# Fitting a minibinder to a charged helical face of a sigma factor

How does a small protein hold on to a surface where oily side chains lie among long, flexible, charged ones? Burying the oily groups can drive association, but any charge buried with them needs a partner to replace the water it loses. Our target, a sigma-70 family RNA polymerase sigma factor from Bacillus infantis, posed this problem.

Target sequence: MAKLTLDGLYEEYARDVLRYLLSLSADRATAEDMMQETFYRAYLHIEDLHDEKVRPWLFRVAQNAYIDHIRKRKKESITSDEFFTGLKDNGASVEHLVFQQEKLGEVIVRMQRLPEPHKQALLLVTVHDFTYREASEILGVSESNTRLLVFRARKKLRDFERGEEDE

The starting binder had 69 residues: SLSSSELEIKAVDEAKEKIKKIGASEDPEKDFEELKESIKEELKKNGVSDEDIEEVLEVLEDLFEEAIQ

The predicted pose of the binder on its target:
């Protein structure tokens, strides 16, 4: 296998990782913090990576950093409204940065209406082109559950697109 | 009345439980083919397109393969 370096890893994957984290967090400052944490953790473990594919491994690191960040924010959200205000003033919105491609941007916006597990699975498979096996390893669920999450997500999105005058 | 998407999701959710039992049955492949045909006919009866039915069947195939591992 080719020898991996942190600079090479960042150069090849940073944009892809940032797109994923932006889609999850809907906040640029949070996404950038998580990207830094992702590559810090990757740096610590890059020499231990023998038989794993780099890209799915890196997304698993990103997923874990995101989950840890959410847990930390839950503990802190009770104590400071000023913290949340500071987060949202970091420039262009997630919609502006991520959704510059008009058609893809519309799909990403509709994805925000999905429950979190459905959104995560759909993003990994359809936006980031992971196989169901790779996405399942990133998410820590079975491959069949990943297919089910993506199936449900696609059907719910189709209903959103067809107009929502149901009942 | 349920939309096509709601019918498809319901069919898959209900089949998941049956597939678990099928995986331990005497002839899992035969029982699974019968389940697929039953679901296909029910979805057709309710106006679900052939393309959408095929997506349902593909999900069921993956669930079945996991159940017999």
């Amino acid at each position: 296998m080719a020898k991996l370096t942190l600079d090479g890893l960042y150069e090849e994957y940073a944009r892809d990782v940032l797109r994923y984290l932006l889609s999850l967090s809907a906040d640029r400052a949070t996404a950038e913090d998580m990207m830094q944490e992702t590559f810090y953790r990757a740096y610590l473990h890059i020499e231990d990576l023998h038989d794993e594919k780099v890209r799915p491994w890196l997304f698993r690191v990103a997923q874990n950093a995101y989950i840890d960040h959410i847990r930390k924010r839950k503990k802190e959200s009770i104590t400071s409204d000023e913290f949340f205000t500071g987060l949202k003033d970091n420039g262009a919105s997630v919609e502006h940065l991520v959704f510059q491609q008009e058609k893809l941007g519309e799909v990403i916006v509709r994805m925000q209406r999905l429950p979190e597990p459905h959104k995560q699975a759909l993003l990994l498979v359809t936006v980031h082109d992971f196989t169901y096996r790779e996405a399942s390893e990133i998410l820590g669920v079975s491959e069949s559950n990943t297919r089910l999450l993506v199936f449900r997500a696609r059907k719910k999105l189709r209903d959103f697109e067809r107009g929502e005058e149901d009942e | 009345s349920l939309s096509s998407s709601e019918l498809e999701i319901k069919a898959v959710d209900e089949a998941k439980e049956k597939i678990k039992k099928i995986g331990a049955s005497e002839d899992p492949e035969k029982d699974f083919e019968e389940l697929k045909e039953s679901i296909k006919e029910e979805l057709k009866k309710n106006g679900v397109s052939d393309e959408d039915i095929e997506e349902v069947l593909e999900v069921l195939e993956d669930l079945f393969e996991e159940a017999i591992q």

All structures and binding effects here were computed, and none was measured in an experiment.

On the target, L148 and F151 lay between S144, N145 and R147 at one end of the site and R152, K155, R158 and D159 at the other. The binder faced them with helices 1 and 3. Every swap was in the binder, and residues numbered above 69 belong to the target. A script chose the swaps, and each mutant was compared with the current lead, the best design up to that point.

## Around L148 and R147

We began with K16F/D62G. In helix 1, K16 had hydrogen-bonded to the target's N145 and rested against L148, while D62 in helix 3 had formed a salt bridge with R147. The modelled interaction got stronger, and this mutant became the current lead. F16 lay against S144 and L148, and G62 only grazed R147. The binder's L63 now reached R147, and its E66 pressed against E143. An aromatic ring plausibly covered L148 better than lysine had, although the two swaps were not separated.

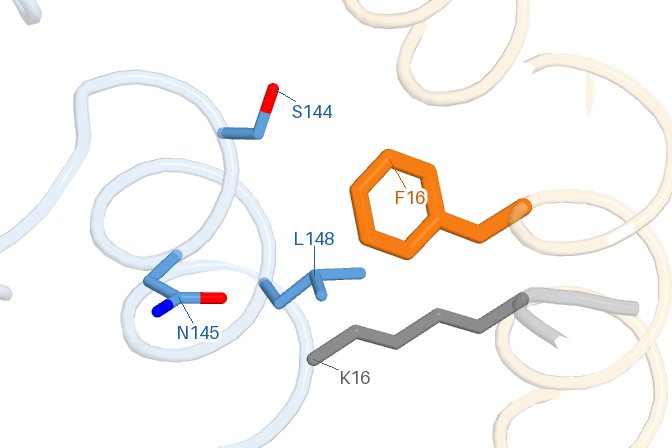
K16F with target S144, N145 and L148; close-ups show the old side chain in gray, the new one in orange and target residues in blue. Only one of the repeated predictions is pictured each time, with dashes for its possible hydrogen bonds; the discussion ignores those that don't recur across predictions.

## The charged border and F151

Next came D13N/E55K/G62K/E66L. D13 had paired with the target's R152, E55 with K155 and R158, and E66 with R147, besides hydrogen-bonding to S144. G62 had made little contact. The calculation strongly disfavored this mutant and found no reliable placement for it. Removing acids and adding lysines opposite a basic surface probably replaced attraction with repulsion.

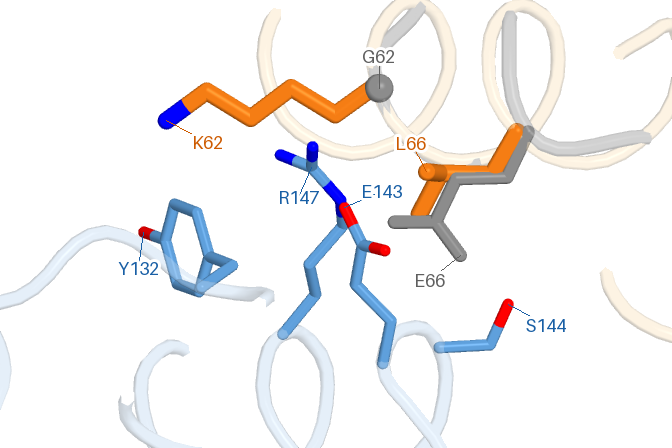
E66L and G62K with target Y132, E143, S144 and R147.

E8Q/V12N/V56F/E66Y altered both helices. E8 had formed a salt bridge with K155, both valines had touched F151, and E66 had engaged S144 and R147. The modelled interface deteriorated sharply, leaving the binder's position uncertain. Lost charge pairs, a polar asparagine beside F151 and crowding by the new rings were all possible causes.

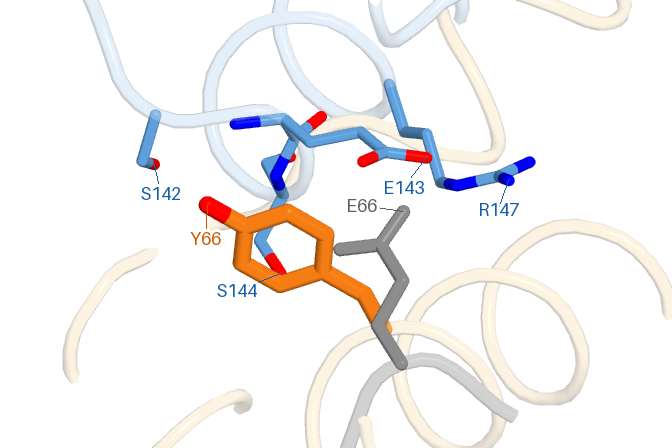
E66Y with target S142, E143, S144 and R147.

In V12A/A67E, one swap shortened a valine touching F151, and the other replaced an alanine that had no lasting target contact. Predicted binding was essentially unchanged, so the lead stayed. A12 still met F151, and E67 found no consistent partner. Apparently a methyl group sufficed at position 12.

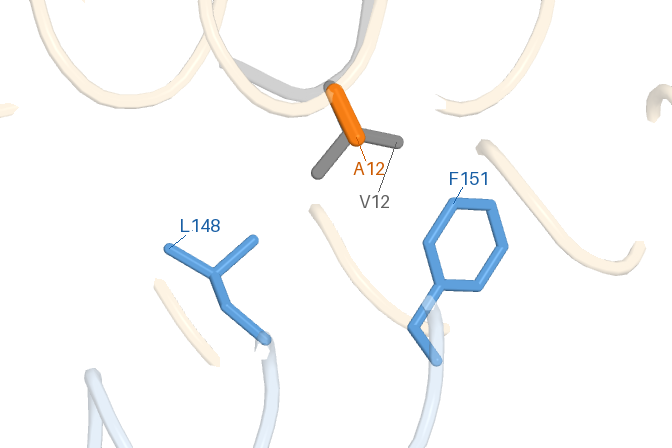
V12A with target L148 and F151.

E8K/L63I reversed the charge facing K155 and reshaped a leucine that had lain against S144, R147 and L148. This pair was predicted to diminish binding greatly, and no dependable complex emerged. Repulsion between K8 and the target's K155 was a reasonable suspect, though the isoleucine's share was unknown.

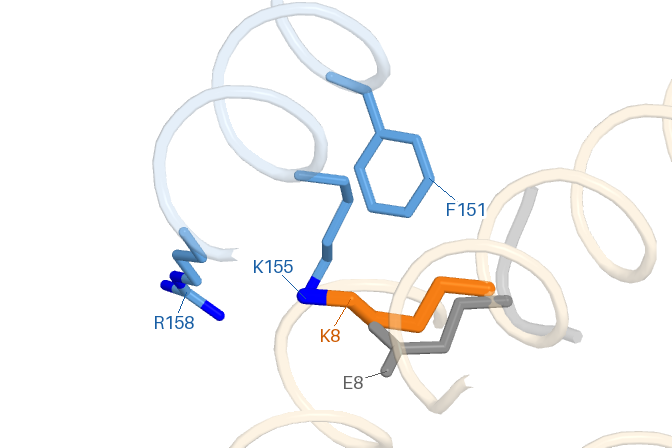
E8K with target F151, K155 and R158.

## Helix 3 and the binder's own framework

V12A/V59L/E66A/A67E revisited an earlier pair with two additions. V12 and V59 had touched F151, E66 had bonded to S144 and R147 while sitting near the like-charged E143, and A67 had been free of steady contacts. The modelled interface improved, and all four swaps were carried forward.

L59 now spanned R147, L148 and F151. A66 only brushed S144, and E67 took over the hydrogen bonding to it. At the other end, the target's R158 gained bonds to S5 and E8 while losing its salt bridge with E55. Since V12A/A67E alone had been neutral, the gain probably required V59L, E66A or both, perhaps through broader nonpolar contact and relief of repulsion from E143.

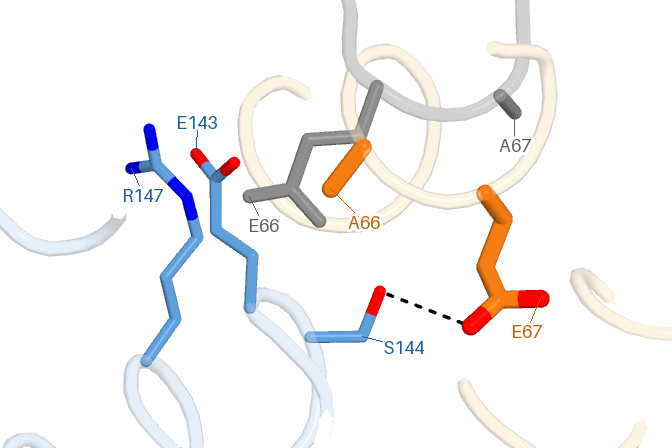
E66A and A67E with target E143, S144 and R147.

I39V/L63I combined a helix 2 position lacking steady target contact with the leucine that rested on S144 and R147. The modelled interaction became much weaker, and the docking was unresolved. Trimming I39 might have disturbed the binder's own packing, but the contacts offered no clear explanation.

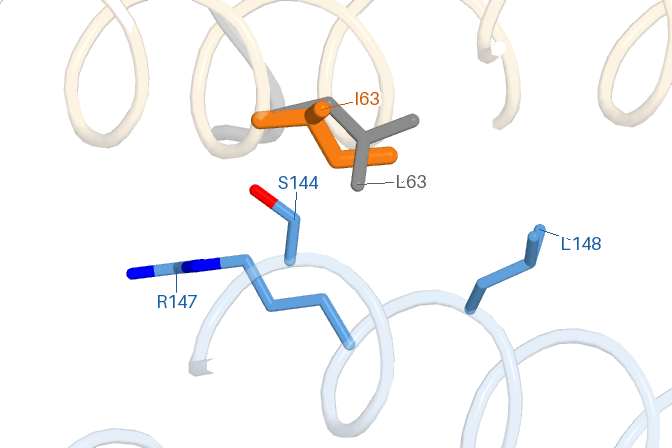
L63I with target S144, R147 and L148.

I53V/L63I paired the same leucine swap with one in helix 3, where I53 likewise had no regular partner on the target. Here too the modelled interface deteriorated severely, with no trustworthy arrangement of the chains. Both mutants had shortened an isoleucine elsewhere, so L63I could not be blamed alone.

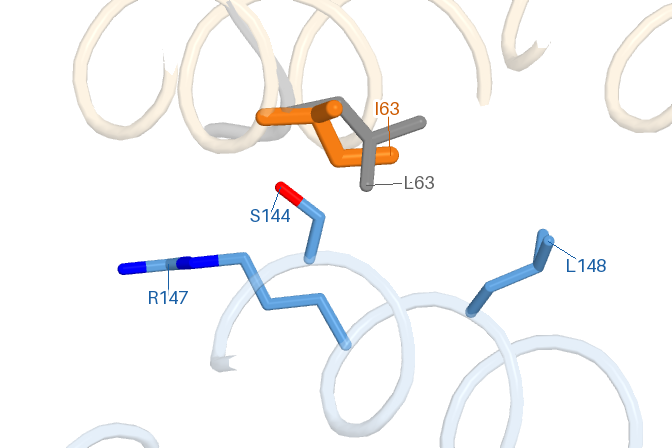
L63I alongside target S144, R147 and L148.

## Facing R152, K155 and F151

D13T/E55K replaced the acids paired with R152 and K155. The calculation disfavored it heavily. The binder moved to a different pose, with T13 against the target's T126 and V127, and K55 touching L87 and hydrogen-bonding to the backbone of G86. This suggested that one or both acids had helped to specify the original site.

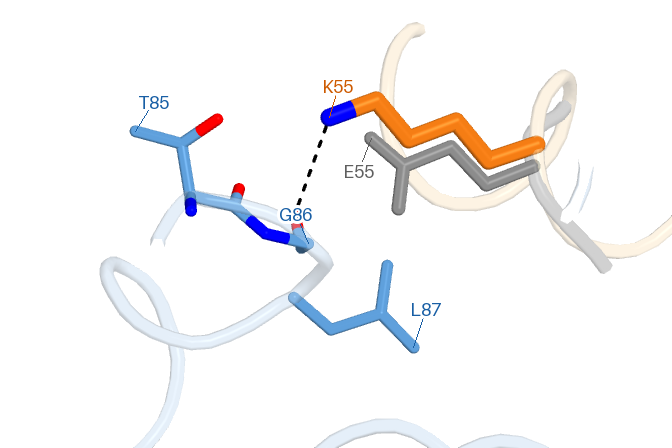
E55K with target T85, G86 and L87.

V56I/G62E enlarged a valine touching F151 and put an acid where glycine had skimmed R147. A large drop in binding was predicted, and the model could not settle on a pose. Although glutamate might have paired with R147, either larger side chain could have crowded the interface.

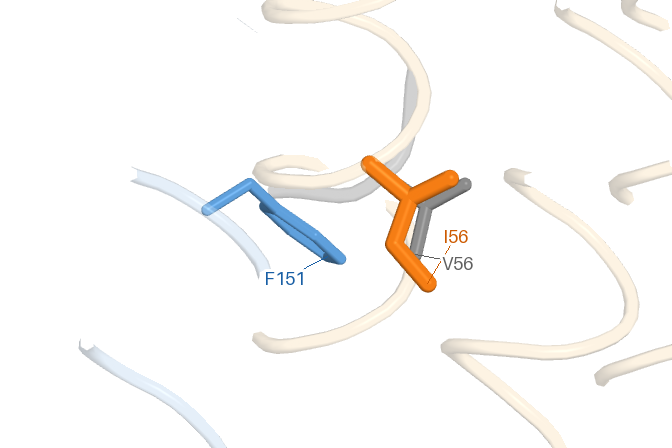
V56I with target F151.

We then came to E8V/E67S. E8 had lain against F151 and K155 and formed salt bridges with K155 and R158, while E67 had hydrogen-bonded to S144. The modelled interaction got far weaker. V8 kept the packing but could not form the salt bridges, S67 had no stable partner, and the binder's S5 lost its bond to the K155 backbone. Nonpolar contact seemingly could not make up for the polar links lost at both ends.

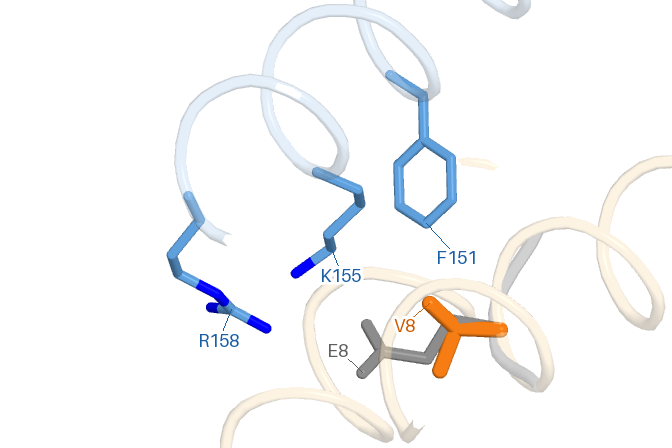
E8V with target F151, K155 and R158.

S5A/E8A/I9F/L63A fell mostly in helix 1. S5 had hydrogen-bonded to the K155 backbone, R158 and D159, and E8 had paired with K155 and R158. I9 had leaned on R152 and K155, and L63 on S144 and R147. The modelled interface deteriorated greatly, and no convincing binding mode remained. Alanines could not supply those side-chain bonds, and phenylalanine may have fitted poorly in place of I9.

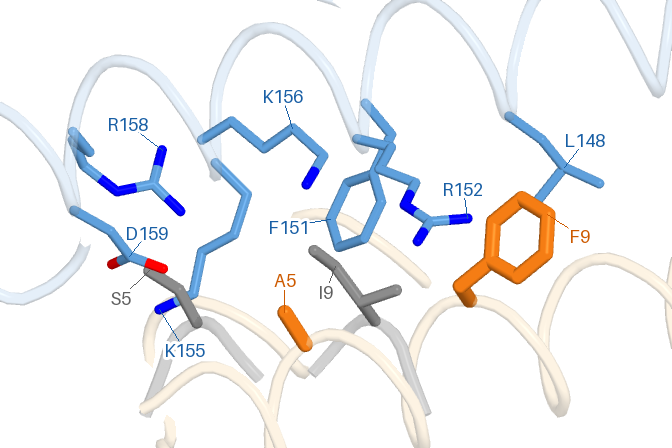
I9F and S5A with target F151, R152, K155, R158 and D159.

D13N/V56Y/L59I/A66E changed the partner of R152, the valine on F151, the leucine spanning R147, L148 and F151, and the alanine near S144. It was predicted to diminish binding drastically, with no well-defined complex. A lost salt bridge and altered packing around F151 could each have contributed.

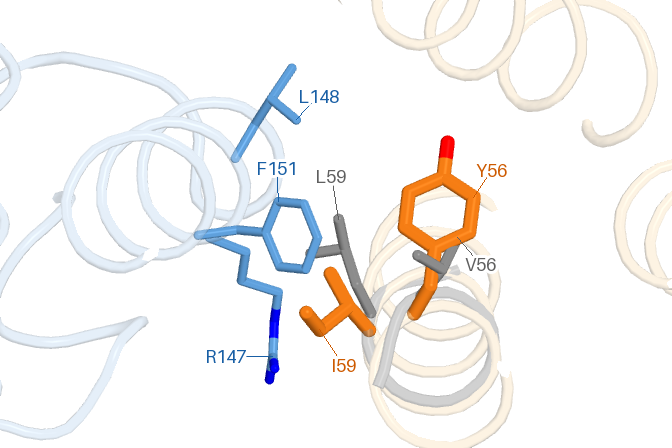
L59I and V56Y with target R147, L148 and F151.

## Along R147 and toward R158

D27E/L63I lengthened a loop acid that had no steady target contact and again replaced the leucine against S144 and R147. The calculation favored this mutant, which became the current lead. E27 still had no regular partner, I63 only grazed S144 and R147, and the binder's F16 gained contact with N145. These small shifts did not explain the gain. Evidently the outcome with L63I depended on the swaps accompanying it.

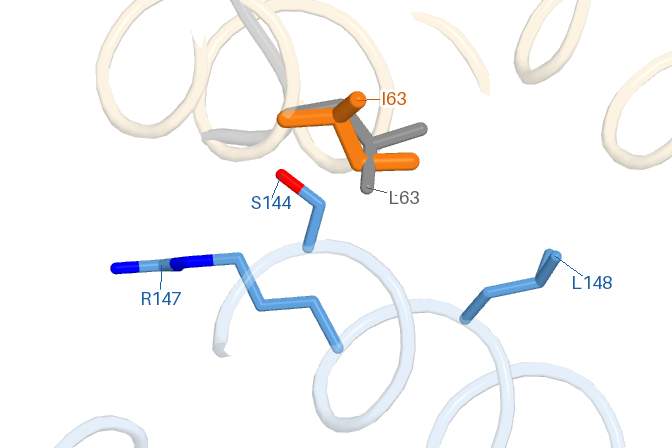
L63I with target S144, R147 and L148.

E8D/L59F shortened the acid paired with K155 and R158 and placed a ring where leucine had met R147, L148 and F151. The modelled interaction weakened dramatically, and the binder could not be placed with confidence. Aspartate may have lacked the reach, or phenylalanine may have been too bulky.

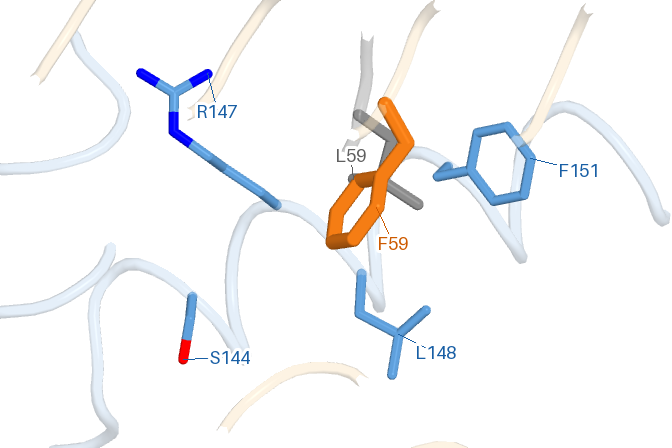
L59F with target S144, R147, L148 and F151.

S4E/G62E introduced acids at positions that had only lightly touched R158 and R147, respectively. The pair was strongly disfavored by the calculation and gave no credible pose. Both mutants containing G62E had now fared badly, hinting that space mattered more here than a possible charge pair, though that swap was never tested alone.

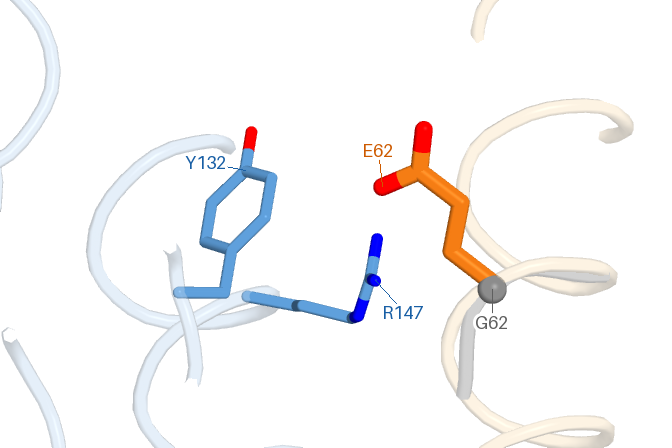
G62E with target Y132 and R147.

## What this target wants from a binder

The best design carried V12A/K16F/D27E/V59L/D62G/L63I/E66A/A67E. Its modelled interaction was far stronger than that of the start, and its interface was predicted with confidence.

Its sequence was: SLSSSELEIKAADEAFEKIKKIGASEEPEKDFEELKESIKEELKKNGVSDEDIEEVLELLEGIFEAEIQ

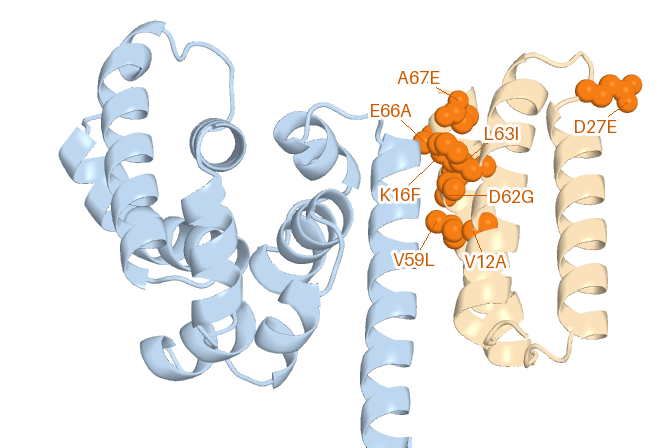
The whole final complex, with the target in pale blue, the binder in pale orange and side chains that differ from the start as orange spheres.

The predictions favored a closely fitted nonpolar center. On the binder, that meant phenylalanine at 16 over the target's L148, leucine at 59 across R147, L148 and F151, valine at 56 and alanine or valine at 12 against F151, and isoleucine at 9 along R152, K155 and K156.

Around that center, they favored acids at binder positions 8, 13, 52 and 55 facing the target's R152, K155 and R158, with serines at 3 and 5 hydrogen-bonding to D159. Near the target's E143, S144 and R147, the preferred combination was glycine at 62, alanine at 66 and glutamate at 67 bonding to S144. Isoleucine at 63 was favored only together with D27E.

The calculations argued against removing or reversing the acids at 8, 13 and 55, shortening E8, enlarging V56, putting a ring at 59, or placing a long charged side chain at 62. Because the swaps always came in groups, these preferences are better supported as a combination than one position at a time.